# Reading side-chain swaps in a nanobody against an EAL domain-containing protein

How does a binder grip a surface where greasy side chains, charges and bare backbone lie close together? This site, on an EAL domain-containing protein from Planctomycetota, posed that problem with strands bearing both hydrophobic and charged residues beside a glycine-rich loop. No experiment stands behind the structures or binding outcomes here; all are predictions.

Target sequence: MDTKVVLDELMELLEKNGVKIRKDSLGGGGSGLCKLKEGYFFFWDIDSNSYENALNCARAVKEIVDIETIYLRPEVREFIENH

Starting nanobody (VHH): QLQLQESGPGLVKPSETLSLTCTVSGGSSSITSLIWGWIRQPPGKGLEWIGHILGREITNYNPSLENRVTISVDTSKNQFSLKLSSVTAADTAVYYCARYLPGPEGGIRVGYRGQGTLVTVSS

Here is the predicted structure of the unmutated complex.
Amino acid sequence: MDTKVVLDELMELLEKNGVKIRKDSLGGGGSGLCKLKEGYFFFWDIDSNSYENALNCARAVKEIVDIETIYLRPEVREFIENH
Amino acid sequence: QLQLQESGPGLVKPSETLSLTCTVSGGSSSITSLIWGWIRQPPGKGLEWIGHILGREITNYNPSLENRVTISVDTSKNQFSLKLSSVTAADTAVYYCARYLPGPEGGIRVGYRGQGTLVTVSS
Repeated sequence: MDTKVVLDELMELLEKNGVKIRKDSLGGGGSGLCKLKEGYFFFWDIDSNSYENALNCARAVKEIVDIETIYLRPEVREFIENH
Repeated sequence: QLQLQESGPGLVKPSETLSLTCTVSGGSSSITSLIWGWIRQPPGKGLEWIGHILGREITNYNPSLENRVTISVDTSKNQFSLKLSSVTAADTAVYYCARYLPGPEGGIRVGYRGQGTLVTVSS
């Protein structure tokens, strides 16, 4: 499994669902979803590895998207469901 | 290495406006792409969240203070600021500026904090 590809697909899914992506140096372990007054933001921490960012992104997807109503590549669906 | 430094007057008269600035250094990121804010600790009491800002316009303030507080960003100086109007002795506290990170369940948490500056409200 290529976690960079999984991460890219998960972030695309968030954007399609109105989440704004912010990529920045957060010192490691700083990625995640924030609900702010103006909507949802997902922060991608460039100091973290692809797996850690993908894990946090998958958790954000579960919070935002009803994945039972859309098509996802099997690899991506399995990543979301196992985390 | 990211550093946050509070500056401003240490003594403010009642009914006036408390004004503090946080200078951000040592980071590589645009100040407008991150969440910045202020917290305070009155003498002998716990920490109290004041508010935060993302970009220049996305603000969220503690409801108990929201009619008196403004947080803003100055990108040219890599600074953000706090103004708290109509102060009383109850506003005496150590004020900290902070950078926030994502927290659990869509929340936020303090990632980095300045050393703090005491502001006394007194005649």

Numbering runs sequentially along each chain, without an antibody scheme. At the start, the binder's CDR1 loop met target D24, L36 and F43, while CDR2 lay against target L36, K37, E38 and F41. CDR3 followed the target's glycine-rich loop to C34 and K35. Each variant was built on the running best and compared with it.

## Variant 1: L54F + N60L

When L54F + N60L was applied, the hold on the target was predicted to strengthen. Binder L54 had touched target L36 and F41, and the larger ring of F54 also reached R22 and F43, although CDR1 lost some contacts. Binder position 60 had no steady contact before or after. Broader aromatic packing was a plausible cause, but neither swap was tested alone. The pair became the running best.

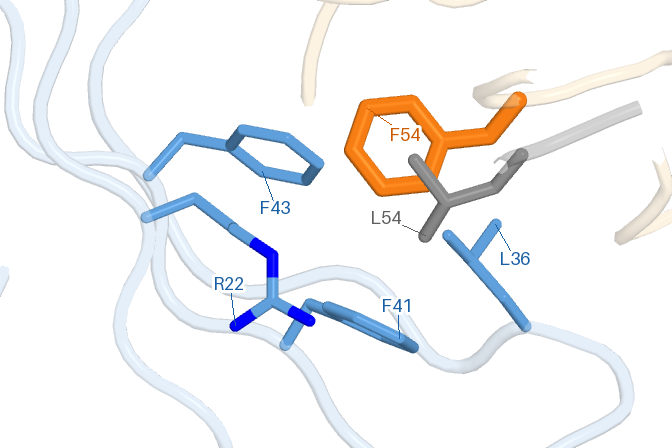
L54F beside target R22, L36, F41 and F43, with the old side chain gray, the new one orange and target residues blue. Throughout, dashed lines are the polar contacts of just the one model drawn; the text goes by what most predictions agree on, which may be fewer bonds.

## Variant 2: S33D + I35H

For S33D + I35H, the computed consequence was much worse binding. Binder S33 had hydrogen-bonded to target D24, and binder I35 had rested on target F43. The variant could not be placed reliably. Facing one carboxylate with another could cause repulsion, and histidine may suit a greasy patch poorly, so either swap could have contributed.

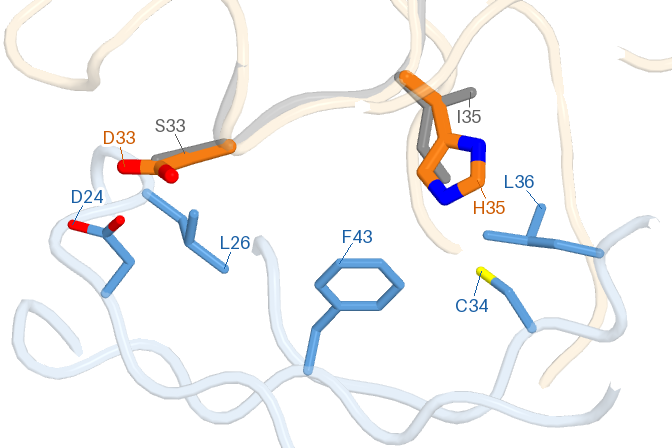
S33D + I35H laid onto the earlier pose, with target D24, L26, C34, L36 and F43.

## Variant 3: S33I + L34Y

The outcome of S33I + L34Y was a strongly destabilized modelled complex. No trustworthy binding arrangement emerged. Isoleucine lacks the hydroxyl that binder S33 could offer target D24, while tyrosine might have crowded the spot where binder L34 met target L26.

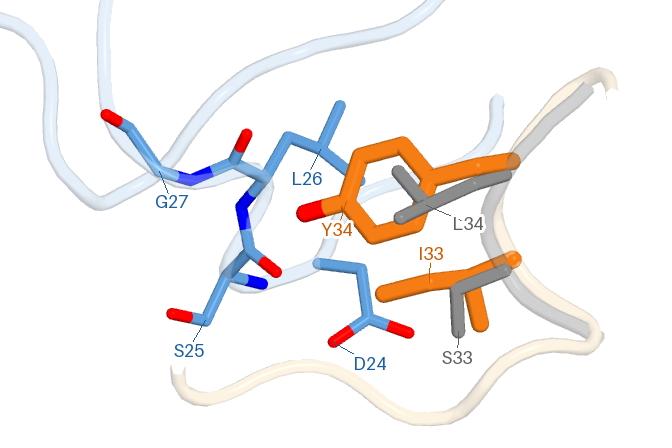
S33I + L34Y laid onto the earlier pose, with target D24, S25, L26 and G27.

## Variant 4: P102L

Engineered into the running best, P102L greatly loosened predicted binding. Binder P102 had nestled against target G30, S31, G32 and C34, whereas the leucine variant had no dependable placement. Proline is compact and restrains its own backbone, and both properties probably suited a close approach to this glycine-rich stretch.

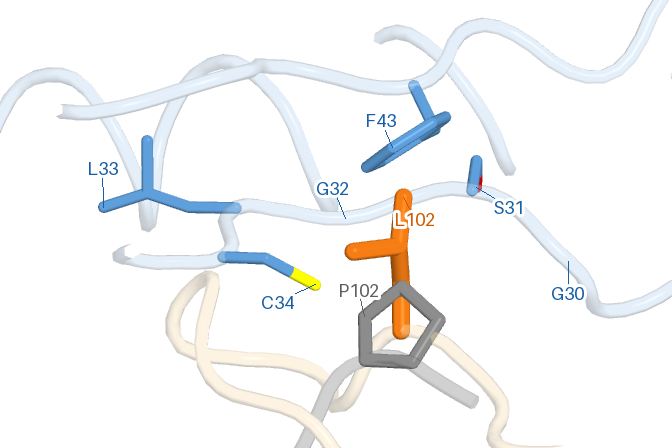
P102L laid onto the earlier pose, with target G30 through C34 and F43.

## Variant 5: T32F

After T32F, the modelled interface was plausibly far less stable. Neither residue at binder position 32 touched the target steadily, and neighboring CDR1 residues even regained contacts with target D24 and L36. The contacts did not explain this result.

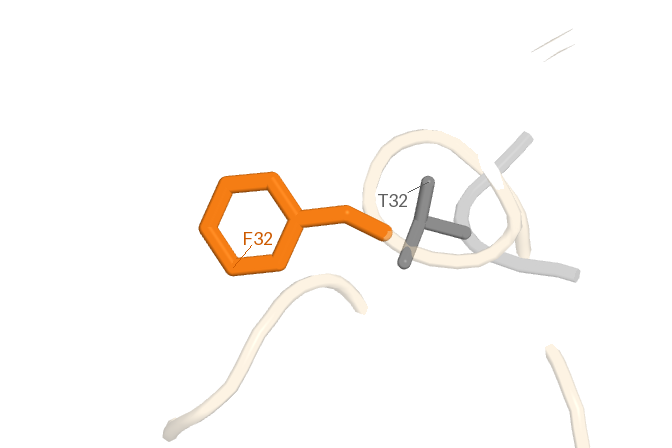
T32F, with no target residue near enough to draw.

## Variant 6: S33K

S33K seemed not to matter for predicted binding. Binder K33 still lay against target D24 and replaced serine's hydrogen bond with a salt bridge. One polar interaction apparently stood in for another, perhaps because the cost of ordering and desolvating lysine offset the charge attraction. Variant 1 remained the running best.

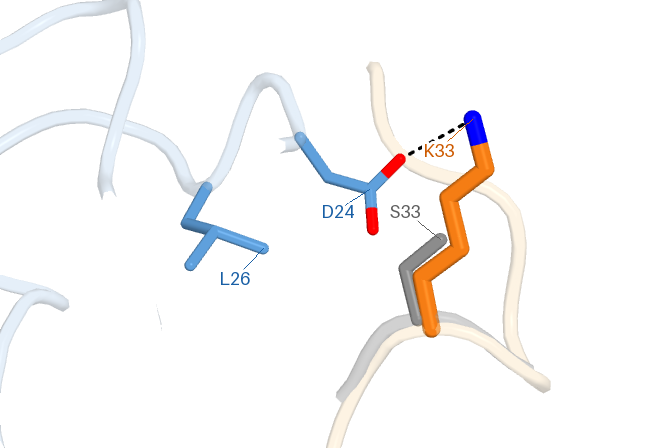
S33K beside target D24 and L26.

## Variant 7: I58L + G106Q

With I58L + G106Q applied, binding was expected to weaken sharply. Binder L58 kept contact with target E38 and added L36 and F41. Binder Q106 hydrogen-bonded to target E63 but gave up glycine's backbone pairing with target K35. New contacts formed along CDR2, yet binder S33 lost its bond to target D24, and binder F54 left target F41. The losses may have outweighed the gains, though neither swap could be singled out.

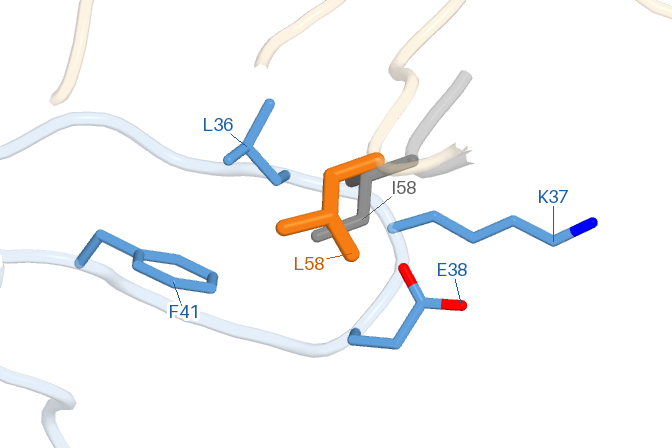
I58L beside target L36, K37, E38 and F41.

## Variant 8: L60D

For L60D, the computed consequence was improved binding. Neither residue at binder position 60 held a steady target contact, and the only gain was binder I35 meeting target L36. Aspartate may have suited an exposed position near the target's lysines better than leucine, but the contacts offered little explanation. L60D was carried forward into the running best.

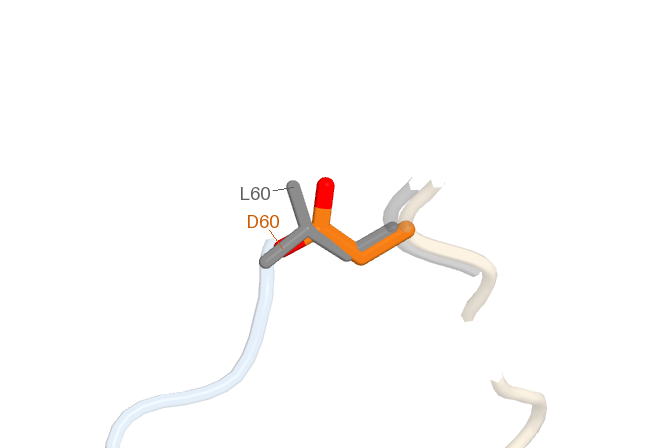
L60D, with no target residue near enough to draw.

## Variant 9: E105H + G106M

The predicted outcome of E105H + G106M was a destabilized complex. Binder H105 lost glutamate's glancing contact with target E63. Binder M106 kept the backbone bond to target K35 and added packing against L33, Y40 and E63. Among other shifts, binder S33 and I58 lost packing with target D24 and F41, respectively. Accommodating methionine may have disturbed the fit, but its effect was not separated from histidine's.

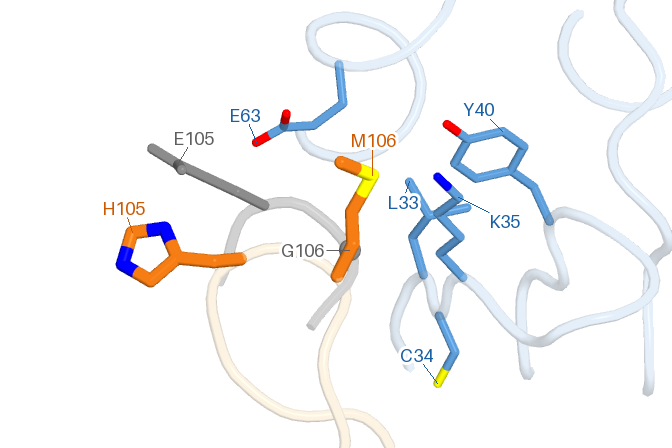
E105H + G106M beside target L33, C34, K35, Y40 and E63.

## Variant 10: S29M + L101N

Built into the running best, S29M + L101N loosened modelled binding severely. Binder position 29 traded a hydrogen bond to the backbone of target S25 for packing against D24. Binder position 101 only grazed the target's glycine-rich loop, before and after. The lost bond was a tempting explanation, but a double swap could not establish it.

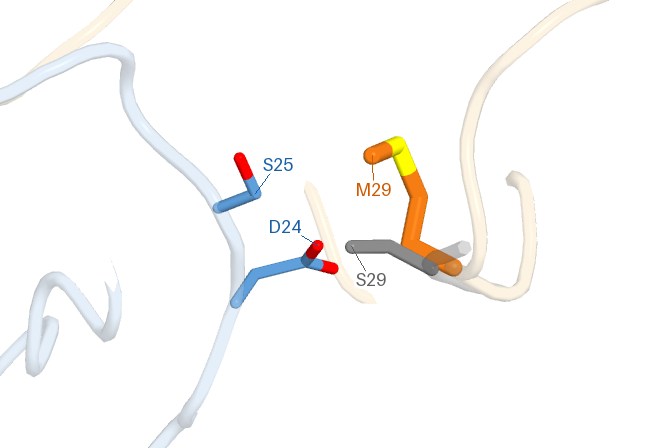
S29M beside target D24 and S25, with the old binder laid onto the new pose.

## Variant 11: T32S + E105G

The computed interface after T32S + E105G was plausibly less stable. Binder position 32 still lacked a steady contact, and binder G105 merely brushed target E63, as glutamate had. Binder S28 even gained a hydrogen bond to target S25, leaving the decline unexplained.

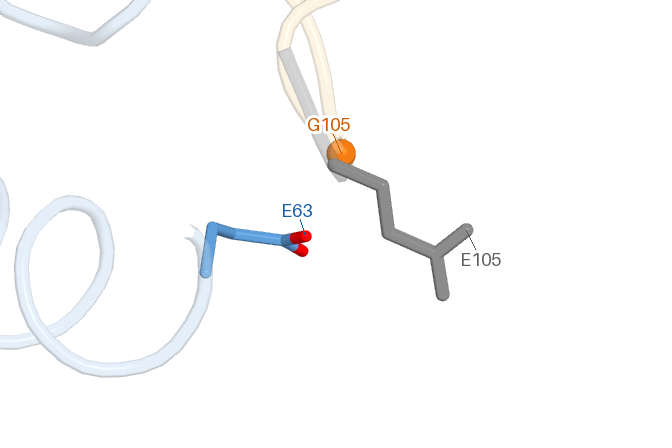
E105G beside target E63.

## Variant 12: S33F

S33F seemed to hurt predicted binding badly. Where binder S33 had hydrogen-bonded to target D24, the ring only skimmed target R22, D24 and F43. Phenylalanine's side chain has no conventional hydrogen-bond donor. Read alongside the tolerated lysine, this suggested that a polar partner for the carboxylate mattered more than small size.

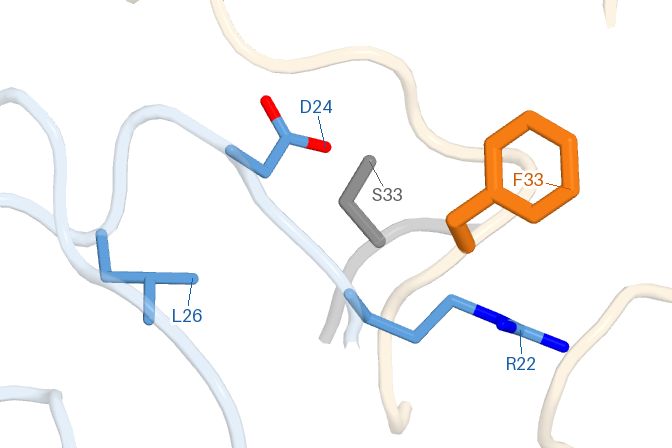
S33F beside target R22, D24 and L26.

## Variant 13: L101N

When L101N was applied alone, binding was predicted to weaken greatly. Binder L101 had lightly touched target G29 and G30, and N101 touched target L26 and G30 just as lightly. Contacts shifted elsewhere, including the loss of binder I58 against target F41. Leucine may have helped shape CDR3, a role that target contacts would not reveal. This swap could therefore have been enough to sink variant 10.

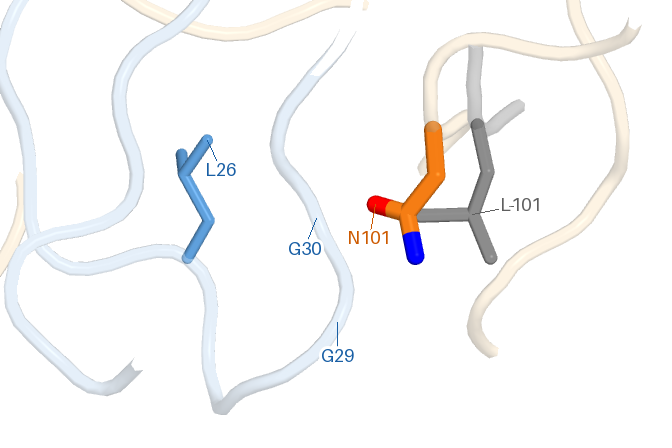
L101N beside target L26, G29 and G30.

## Variant 14: S33V + T59Y

For S33V + T59Y, the modelled consequence was worse binding. Binder V33 stayed against target D24 without a hydrogen bond, while binder Y59, like threonine, scarcely reached target K37. The missing bond fitted the pattern at binder position 33, although tyrosine could also have contributed.

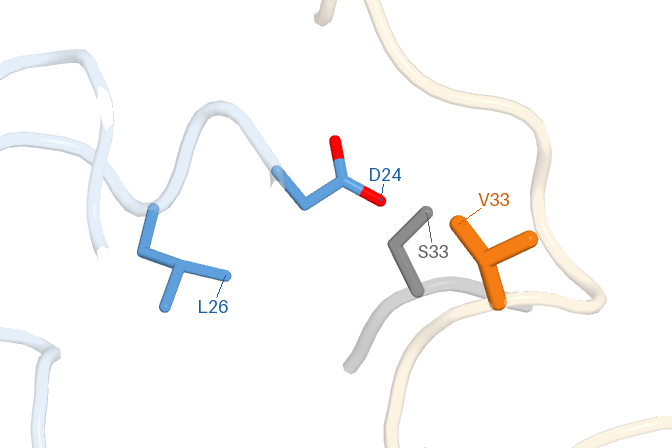
S33V beside target D24 and L26.

## Variant 15: Y100L + E105G

The predicted outcome of Y100L + E105G was a stabilized complex. Binder position 100 made no steady contact either way, and 105 remained at the fringe of target E63. Farther off, binder I58 and D60 settled against target L36 as binder I35 left it, and D60 gained a hydrogen bond to the backbone of target K37.

The benefit thus looked indirect, perhaps a reseating of the binder. E105G had also appeared in the poorer variant 11, but neither swap was isolated, so the credit stayed with the pair. Both entered the running best.

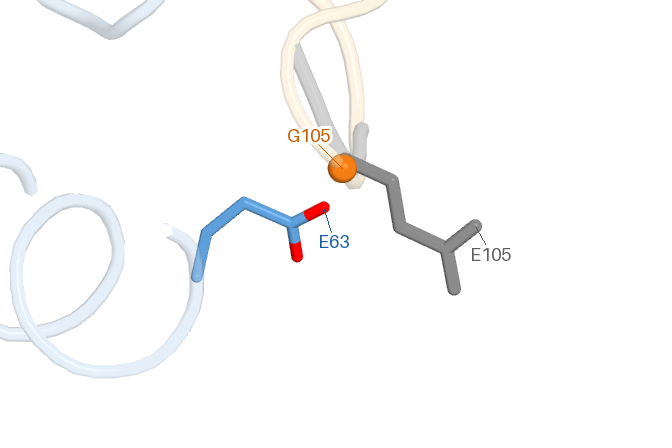
E105G with target E63.

## Variant 16: L34F + D60W

Introduced into the running best, L34F + D60W greatly loosened expected binding. Binder L34 had leaned on target L26, and binder D60 had engaged target L36 and K37. The variant yielded no credible placement. Either larger ring might have crowded its site, and tryptophan also removed aspartate's charge.

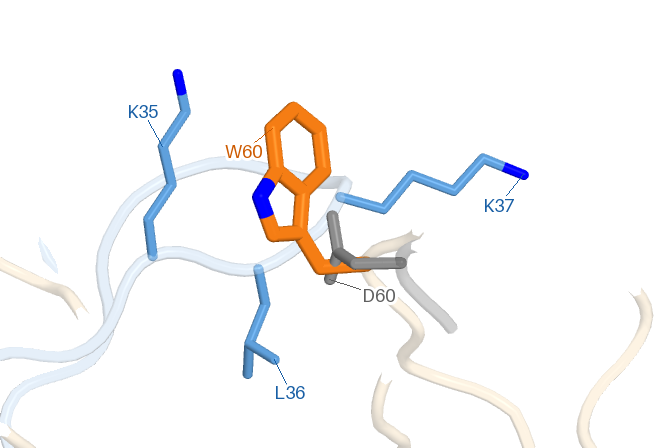
D60W beside target K35, L36 and K37.

## Variant 17: S33F

After S33F on this newer background, the modelled interface was plausibly far less stable. Binder F33 did pack against target D24 this time, but again made no hydrogen bond. Binder L34 also lost target L26, and binder D60 lost its packing against target L36 and its bond to K37. Packing apparently could not replace the polar interaction.

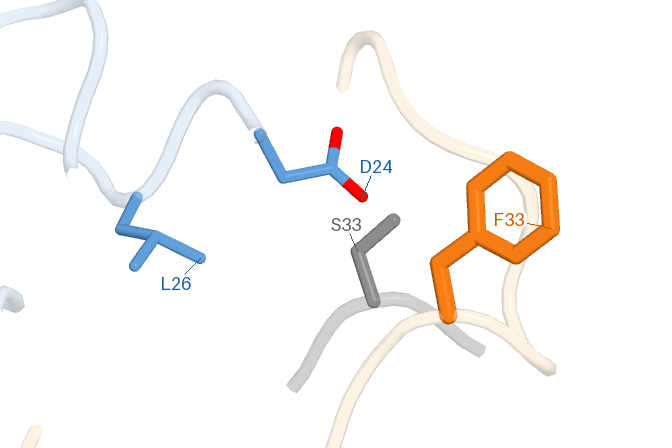
S33F beside target D24 and L26.

## The resulting design

Variant 15 was the overall best, with predicted binding far better than the start's. It carried L54F + N60D + Y100L + E105G, with position 60 having passed through leucine.

Final sequence: QLQLQESGPGLVKPSETLSLTCTVSGGSSSITSLIWGWIRQPPGKGLEWIGHIFGREITDYNPSLENRVTISVDTSKNQFSLKLSSVTAADTAVYYCARLLPGPGGGIRVGYRGQGTLVTVSS

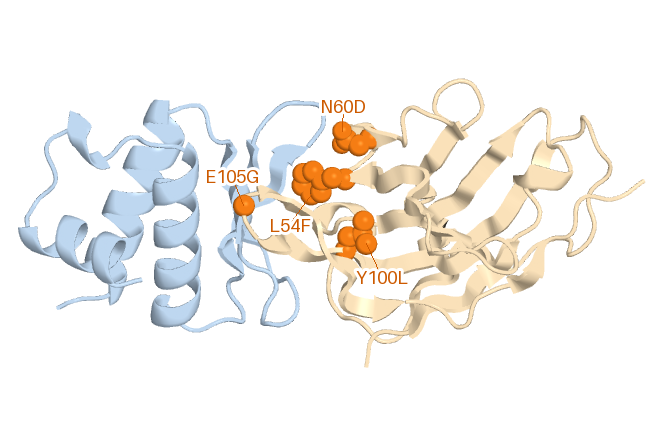
The whole final complex, with the target pale blue, the binder pale orange and side chains that differ from the start as orange spheres.

## What this target wants from a binder

On the target's strands, the predictions favored hydrophobic cover. Binder F54 spread an aromatic ring across target R22, L36, F41 and F43, while binder I35, I58 and I108 supplied aliphatic packing. Beside the glycine-rich loop, they favored proline over leucine at binder position 102 and leucine over asparagine at 101, with binder L34 resting on target L26.

Around that packing, they favored specific polar partners. Target D24 was best served by a hydrogen-bond donor or positive charge at binder position 33, whether serine or lysine. Aspartate beat leucine at binder position 60. In the best design, binder G106 paired backbone to backbone with target K35, and binder S29, R99 and D60 bonded to the backbone of target S25, L26 and K37, respectively.

The predictions argued against phenylalanine at binder position 32 or 33. Less conclusively, since these swaps came in pairs, they also disfavored acidic or aliphatic residues at binder position 33, aromatic rings at 34 or 60, and long side chains at 106. Extra contacts did not reliably help, especially when they came at the cost of the polar link to target D24.